Side-chain swaps in a nanobody designed against EACC1

The target was effector-associated constant component EACC1 from Pseudonocardiaceae, with the sequence: MDIAVSVNDPALQESLLDWLRGDPELRPAVRKRYAAPKPGELGTIADAIMISVGSGGALTVLASAVKAWVQRPRGKHVVVRVSRGDRVAEIDAERVGSEDIEAILDRVFREDESA

The starting nanobody, numbered sequentially along its chain, was: QVQLQESGGGLVQAGGSLRLSCAASGSLDDINLMGWYRQAPGKQRELLASISRGGFTIYADSVKDRFTISRDNAKNTVYLQINSLKPEDTAVYYCNSYIFRGIGDGPEYWGQGTQVTVSS

Folding the sequences together gives this model.
Amino acid sequence: MDIAVSVNDPALQESLLDWLRGDPELRPAVRKRYAAPKPGELGTIADAIMISVGSGGALTVLASAVKAWVQRPRGKHVVVRVSRGDRVAEIDAERVGSEDIEAILDRVFREDESA
Amino acid sequence: QVQLQESGGGLVQAGGSLRLSCAASGSLDDINLMGWYRQAPGKQRELLASISRGGFTIYADSVKDRFTISRDNAKNTVYLQINSLKPEDTAVYYCNSYIFRGIGDGPEYWGQGTQVTVSS
Repeated sequence: MDIAVSVNDPALQESLLDWLRGDPELRPAVRKRYAAPKPGELGTIADAIMISVGSGGALTVLASAVKAWVQRPRGKHVVVRVSRGDRVAEIDAERVGSEDIEAILDRVFREDESA
Repeated sequence: QVQLQESGGGLVQAGGSLRLSCAASGSLDDINLMGWYRQAPGKQRELLASISRGGFTIYADSVKDRFTISRDNAKNTVYLQINSLKPEDTAVYYCNSYIFRGIGDGPEYWGQGTQVTVSS
């Protein structure tokens, strides 16, 4: 499955990218995504981090890494947007309860199933 | 065990609004998320919105501009405000609760559903 992650500040998004790439299980799955170019835009900063994972173990590592990164103090207002298909969550680091982050991510990661 | 009771469904004209309610009872301390799904005839059940105890929300992009989830923790009740209703919103709407035990590994509890019918 493909999961998109973005941050409301481009420098913080690069920090998150580096953080995820620091994990050996995640590193081969992490890449940058670029939006379709607008007129006059070439070679822009990535609009999202893409993570391609196929196992529950990798999803657990991803959720823990995102949670740990979100919980670091920064002195800035940080919002992390996580999406998979139609499901979107926006995690506001100033309002986060630590016990909620992984449950929120699990809900985003879970596929809609007919039964 | 968690029991869920939906209310507030019914027949409404296109462009109208409804507020759905879901009251939870039973073993409530472990619930991480409550939310709303819907299922139209012949379609898969789809997530509309979820809300955590702390108030974090998840929305389907397709309804985010029209639907709002909220929670009253004192009443253990979750609400879904559904605005600007269209005939394609006609479905059974289900309340859901979720207990997190690990990625991909938590039990879910469901209400009986409440019918929303939108006339054109």

All structures, and all gains or losses in binding, were estimated by computation rather than measured.

The D30->S/Y59->M form was predicted to perform better against the target than the starting design. Binder position 30, in CDR1, had no lasting target contact before or after. Position 59, in CDR2, kept its backbone-to-backbone hydrogen bond with target V88. In the binder framework, Q44 gained a hydrogen bond to target S114, and D61 settled against target D86 and V88. Neither swap could be credited alone, and both were carried into the running best.

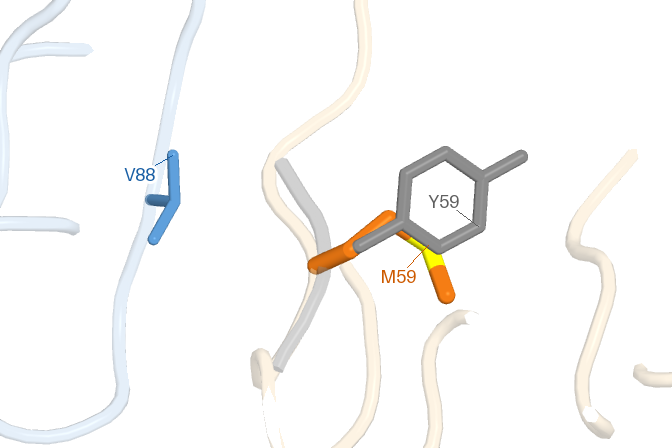
Binder swap Y59->M beside target V88, with the old side chain in gray, the new one in orange and the target in blue. Each close-up shows one of several predicted models, with close polar atoms joined by dashes; the text counts only contacts that most of the models share.

Introducing F56->R/Y98->H into the binder sharply lowered its predicted affinity. In CDR2, F56 had rested on target R95 and V96. In CDR3, Y98 had hydrogen-bonded to target D106 and R110 and lain against R107. The variant could not be placed reliably on the target. Arginine may have been repelled by target R95, or the shorter histidine may have missed the tyrosine's partners, but the two effects were not separated.

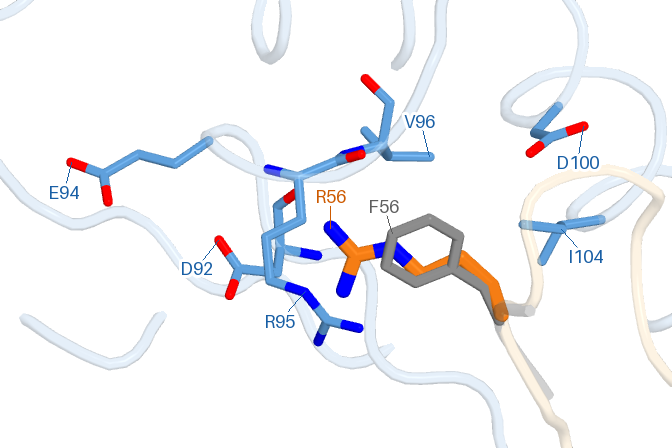
Binder swap F56->R, overlaid on the earlier pose, with target D92, E94, R95, V96, D100 and I104.

The modelled interaction of the M59->R variant gained strength over the running best. The backbone bond to target V88 persisted, as it had with tyrosine and methionine, so the direct contact did not explain the gain. Elsewhere, binder F56 picked up target I104, and binder D61 no longer held its negative charge close to that of target D86. Added packing and reduced repulsion may both have helped. R59 was kept.

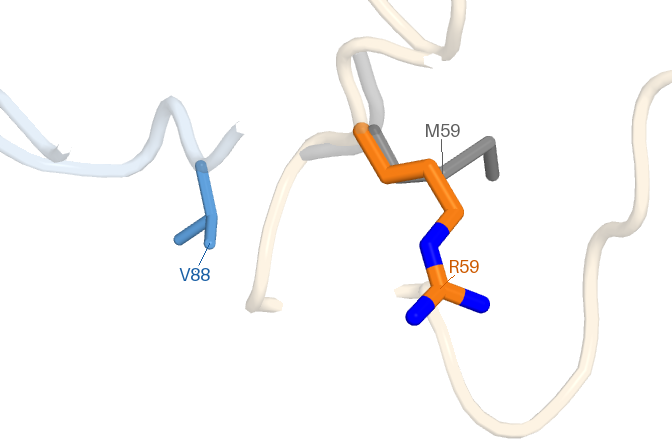
Binder swap M59->R beside target V88.

R59->Y/F100->E, applied to this design, yielded a much looser predicted binder. Binder R59 had bonded to the backbone of target V88, and F100 in CDR3 had covered E102, A103 and D106 on a target helix. No dependable complex emerged. Tyrosine at 59 had been compatible with the starting interface, so a glutamate placed beside two acidic target residues was the likelier cause, although it was not tested alone.

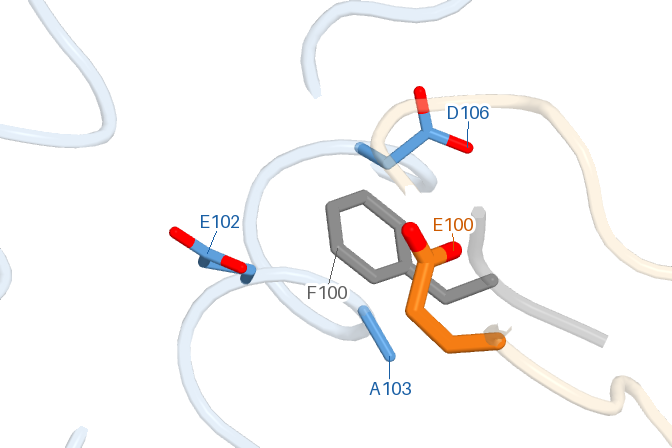
Binder swap F100->E with target E102, A103 and D106.

Under F56->T, computed affinity for the target went up. Phenylalanine at this CDR2 position had touched target R95, V96 and I104, whereas threonine sat against I91 and I104. Binder N32 gained a hydrogen bond to the backbone of target E99, and binder N96 gained one to target R107, while binder S52 lost its bond to target D100. The smaller side chain may have let the neighbouring loops seat more favorably. T56 joined the running best.

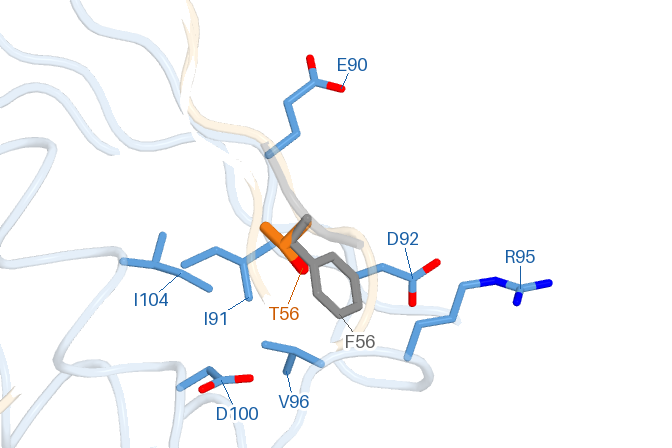
Binder swap F56->T among target E90, I91, D92, R95, V96, D100 and I104.

Against the target, the L33->I form was predicted to perform far worse than the running best. L33, in CDR1, had nestled against target A103, I104 and R107, and the isoleucine variant had no well-defined binding position. The two side chains share their size and nonpolar character, so the loss suggested a requirement for shape, with branching next to the backbone fitting poorly against this helix.

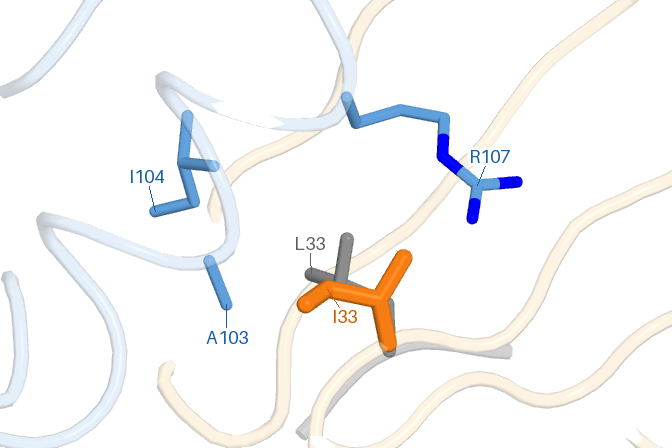
Binder swap L33->I, overlaid on the earlier pose, with target A103, I104 and R107.

Introducing Y98->D greatly lowered the binder's expected affinity. The CDR3 tyrosine had lain across target A103, R107 and R110 while hydrogen-bonding to D106 and R110. The variant's placement was too uncertain to assign contacts. Aspartate might seem suited to the target's arginines, but it probably lacked the reach and surface of the ring, and it risked repulsion from target D106.

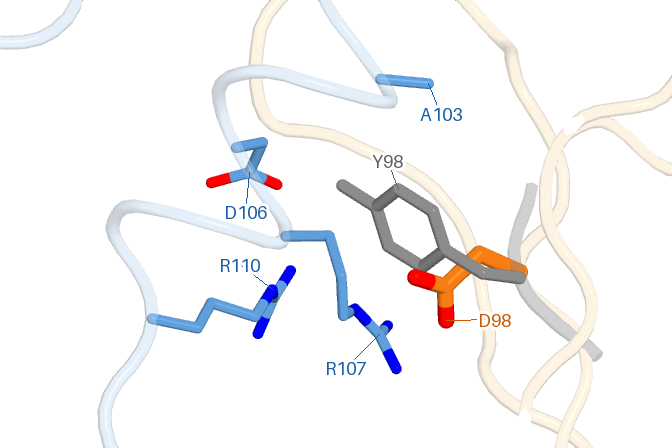
Binder swap Y98->D, overlaid on the earlier pose, with target A103, D106, R107 and R110.

The interaction made by the N96->Y variant lost much of its modelled strength against the running best. Like asparagine, tyrosine at this CDR3 position hydrogen-bonded to target R107, and it also packed against that residue. However, contacts disappeared between binder S52 and target I104, binder T56 and target I91, and binder D61 and target D86, all of them packing contacts. The larger ring appeared to gain locally at the cost of fit elsewhere.

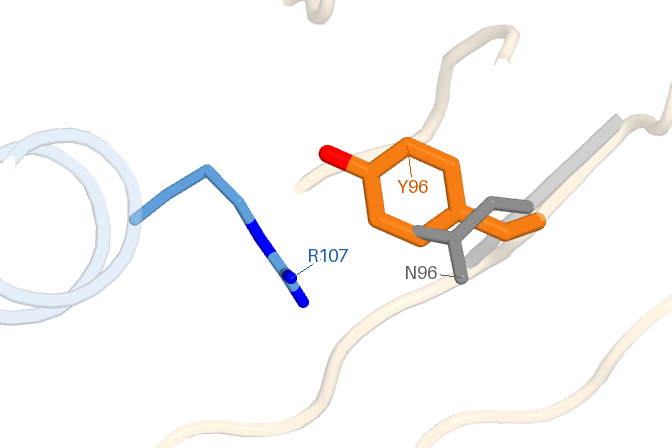
Binder swap N96->Y beside target R107.

L33->Y/G104->P yielded a far looser binder in the prediction. Binder L33 had fitted against target A103, I104 and R107, and the backbone of G104 in CDR3 had hydrogen-bonded to target D106. No trustworthy arrangement was found for the variant. Tyrosine may have crowded the helix, while proline lacks a backbone amide hydrogen and restricts loop shape. Either swap could have been responsible.

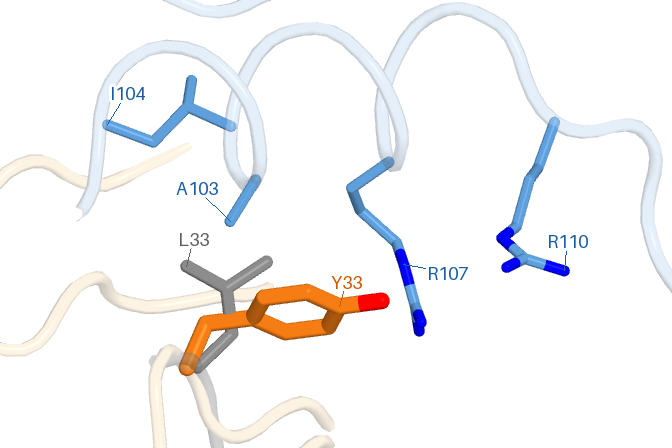
Binder swap L33->Y, overlaid on the earlier pose, with target A103, I104, R107 and R110.

Under F100->L, predicted affinity went down. Leucine at this CDR3 position retained the contacts with target E102 and A103 but no longer reached D106, and binder T56 lost touch with target I91. A smaller nonpolar side chain thus seemed to preserve the binding mode while covering less of the helix than the aromatic ring had.

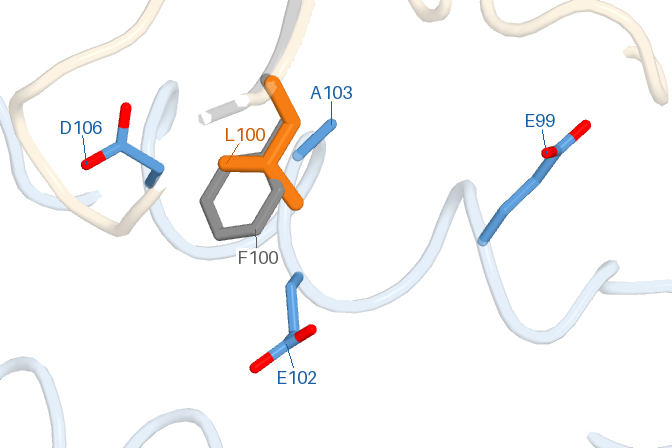
Binder swap F100->L with target E99, E102, A103 and D106.

The I103->V/D105->E form performed far worse than the running best in the calculations. Binder I103, in CDR3, had occupied a largely nonpolar patch formed by target L59, T60, A63, D106 and F109, whereas valine only grazed T60. Binder D105 had brushed target R110, and glutamate made no sustained contact. Binder Y98 also lost its hydrogen bond to target R110. The vacated patch offered the most plausible explanation, though neither swap was isolated.

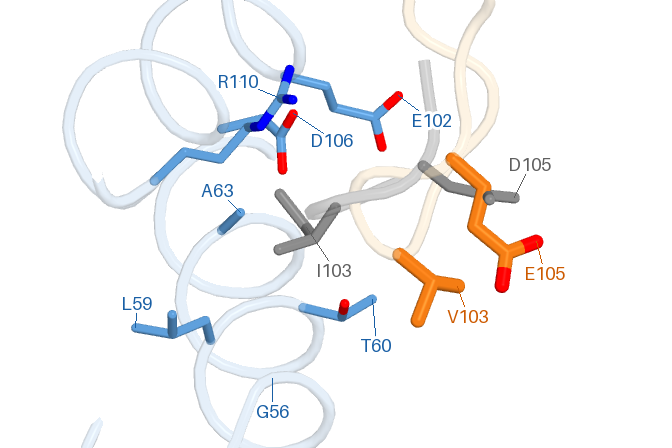
Binder swaps I103->V/D105->E with target G56, L59, T60, A63, E102, D106 and R110.

Introducing N96->R into the binder steeply lowered its computed affinity. The CDR3 asparagine had hydrogen-bonded to target R107, and the variant gave no reliable complex. Arginine would have brought a positive charge near another. Taken with the tyrosine result, this also suggested that the position had little room for a large side chain.

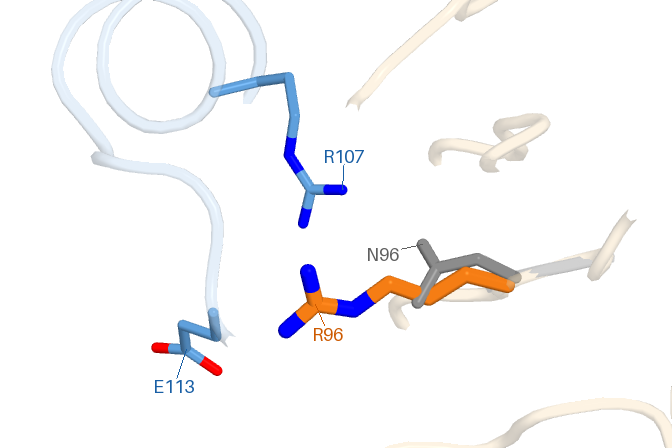
Binder swap N96->R, overlaid on the earlier pose, with target R107 and E113.

The modelled interaction of the I58->Y variant was far weaker than that of the running best. I58, in CDR2, had sat against target I104, R107 and V108, where a compact hydrocarbon side chain suited the mostly nonpolar surface. The variant's position on the target remained unresolved. A longer ring with a polar tip was probably difficult to accommodate there.

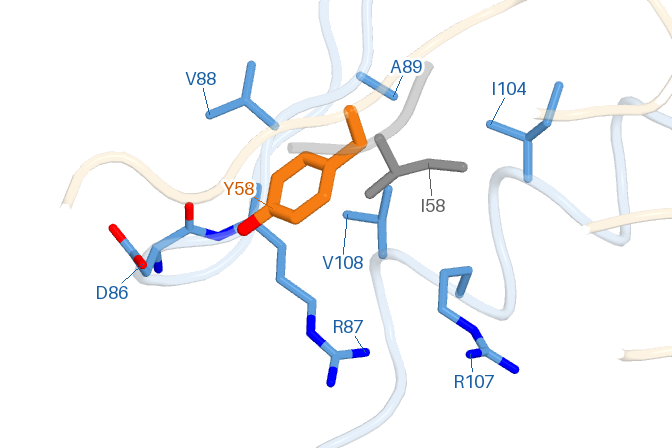
Binder swap I58->Y, overlaid on the earlier pose, with target D86, R87, V88, A89, I104, R107 and V108.

S52->D, applied to the running best, yielded what was expected to be a much looser binder. The small CDR2 serine had lain close against target D100 and I104. No convincing complex was obtained with aspartate, which would presumably have pressed a negative charge against both an acidic residue and a nonpolar one.

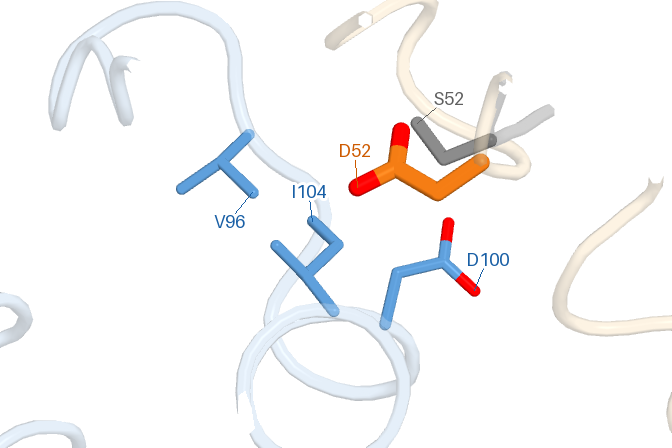
Binder swap S52->D, overlaid on the earlier pose, with target V96, D100 and I104.

Under L33->M, predicted affinity fell by a wide margin. Methionine kept the leucine's contacts with target A103 and I104 but lost R107. Binder L47 also parted from target R107, binder T56 left target I91, and binder N32 lost its bond to the backbone of target E99. As with isoleucine, nonpolar character alone appeared insufficient, and the shape of leucine may have helped to seat the surrounding interface.

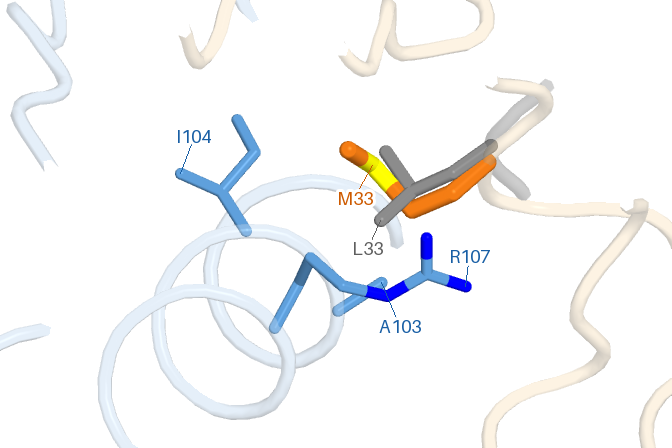
Binder swap L33->M with target A103, I104 and R107.

Against the target, the G106->L form was predicted to perform far worse than the running best. This CDR3 glycine had made only a glancing contact with target R110, and the variant could not be positioned with confidence. The contacts did not account for so large a loss. Glycine may have allowed a loop conformation or a close approach that leucine prevented.

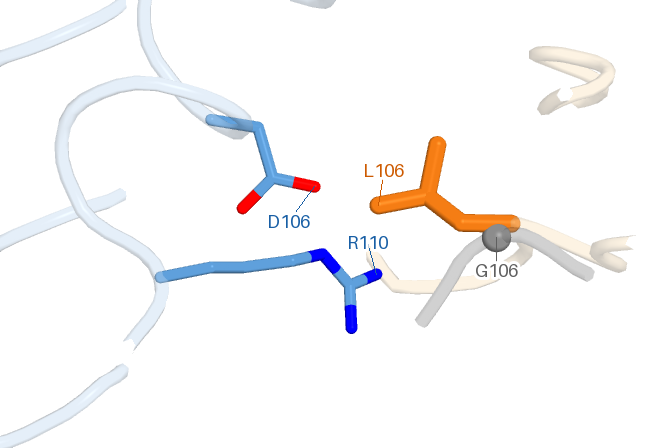
Binder swap G106->L, overlaid on the earlier pose, with target D106 and R110.

The best design overall carried D30->S/F56->T/Y59->R. It had a confidently modelled interface and was predicted to bind far better than the starting nanobody.

Its sequence was: QVQLQESGGGLVQAGGSLRLSCAASGSLDSINLMGWYRQAPGKQRELLASISRGGTTIRADSVKDRFTISRDNAKNTVYLQINSLKPEDTAVYYCNSYIFRGIGDGPEYWGQGTQVTVSS

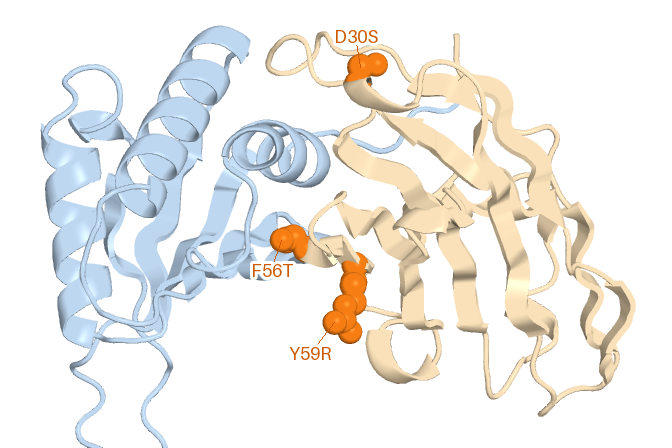
The whole final complex, with the target in pale blue, the binder in pale orange and the side chains that differ from the start as orange spheres.

Taken together, the predictions favored a binder closely fitted to the helical stretch of the target from E99 to F109. On the binder, they preferred leucine at 33 and isoleucine at 58 around target I104 and R107, and aromatic rings at 98 and 100, with Y98 adding hydrogen bonds to target D106 and R110. Binder I103 reached the patch around target L59 and F109, although it was changed only in a paired swap. Target R107 received hydrogen bonds from binder Y37 and N96 and a salt bridge from binder E108, of which only N96 was varied. Backbone bonds from binder positions 59, 61 and 62 to target V88 and D86 formed a second area of attachment.

The predictions also favored a compact threonine over phenylalanine at binder position 56, and arginine over methionine at 59. They disfavored acidic side chains near target D100, E102 and D106, added bulk at binder positions 58, 96 and 106, and even conservative replacements of binder L33.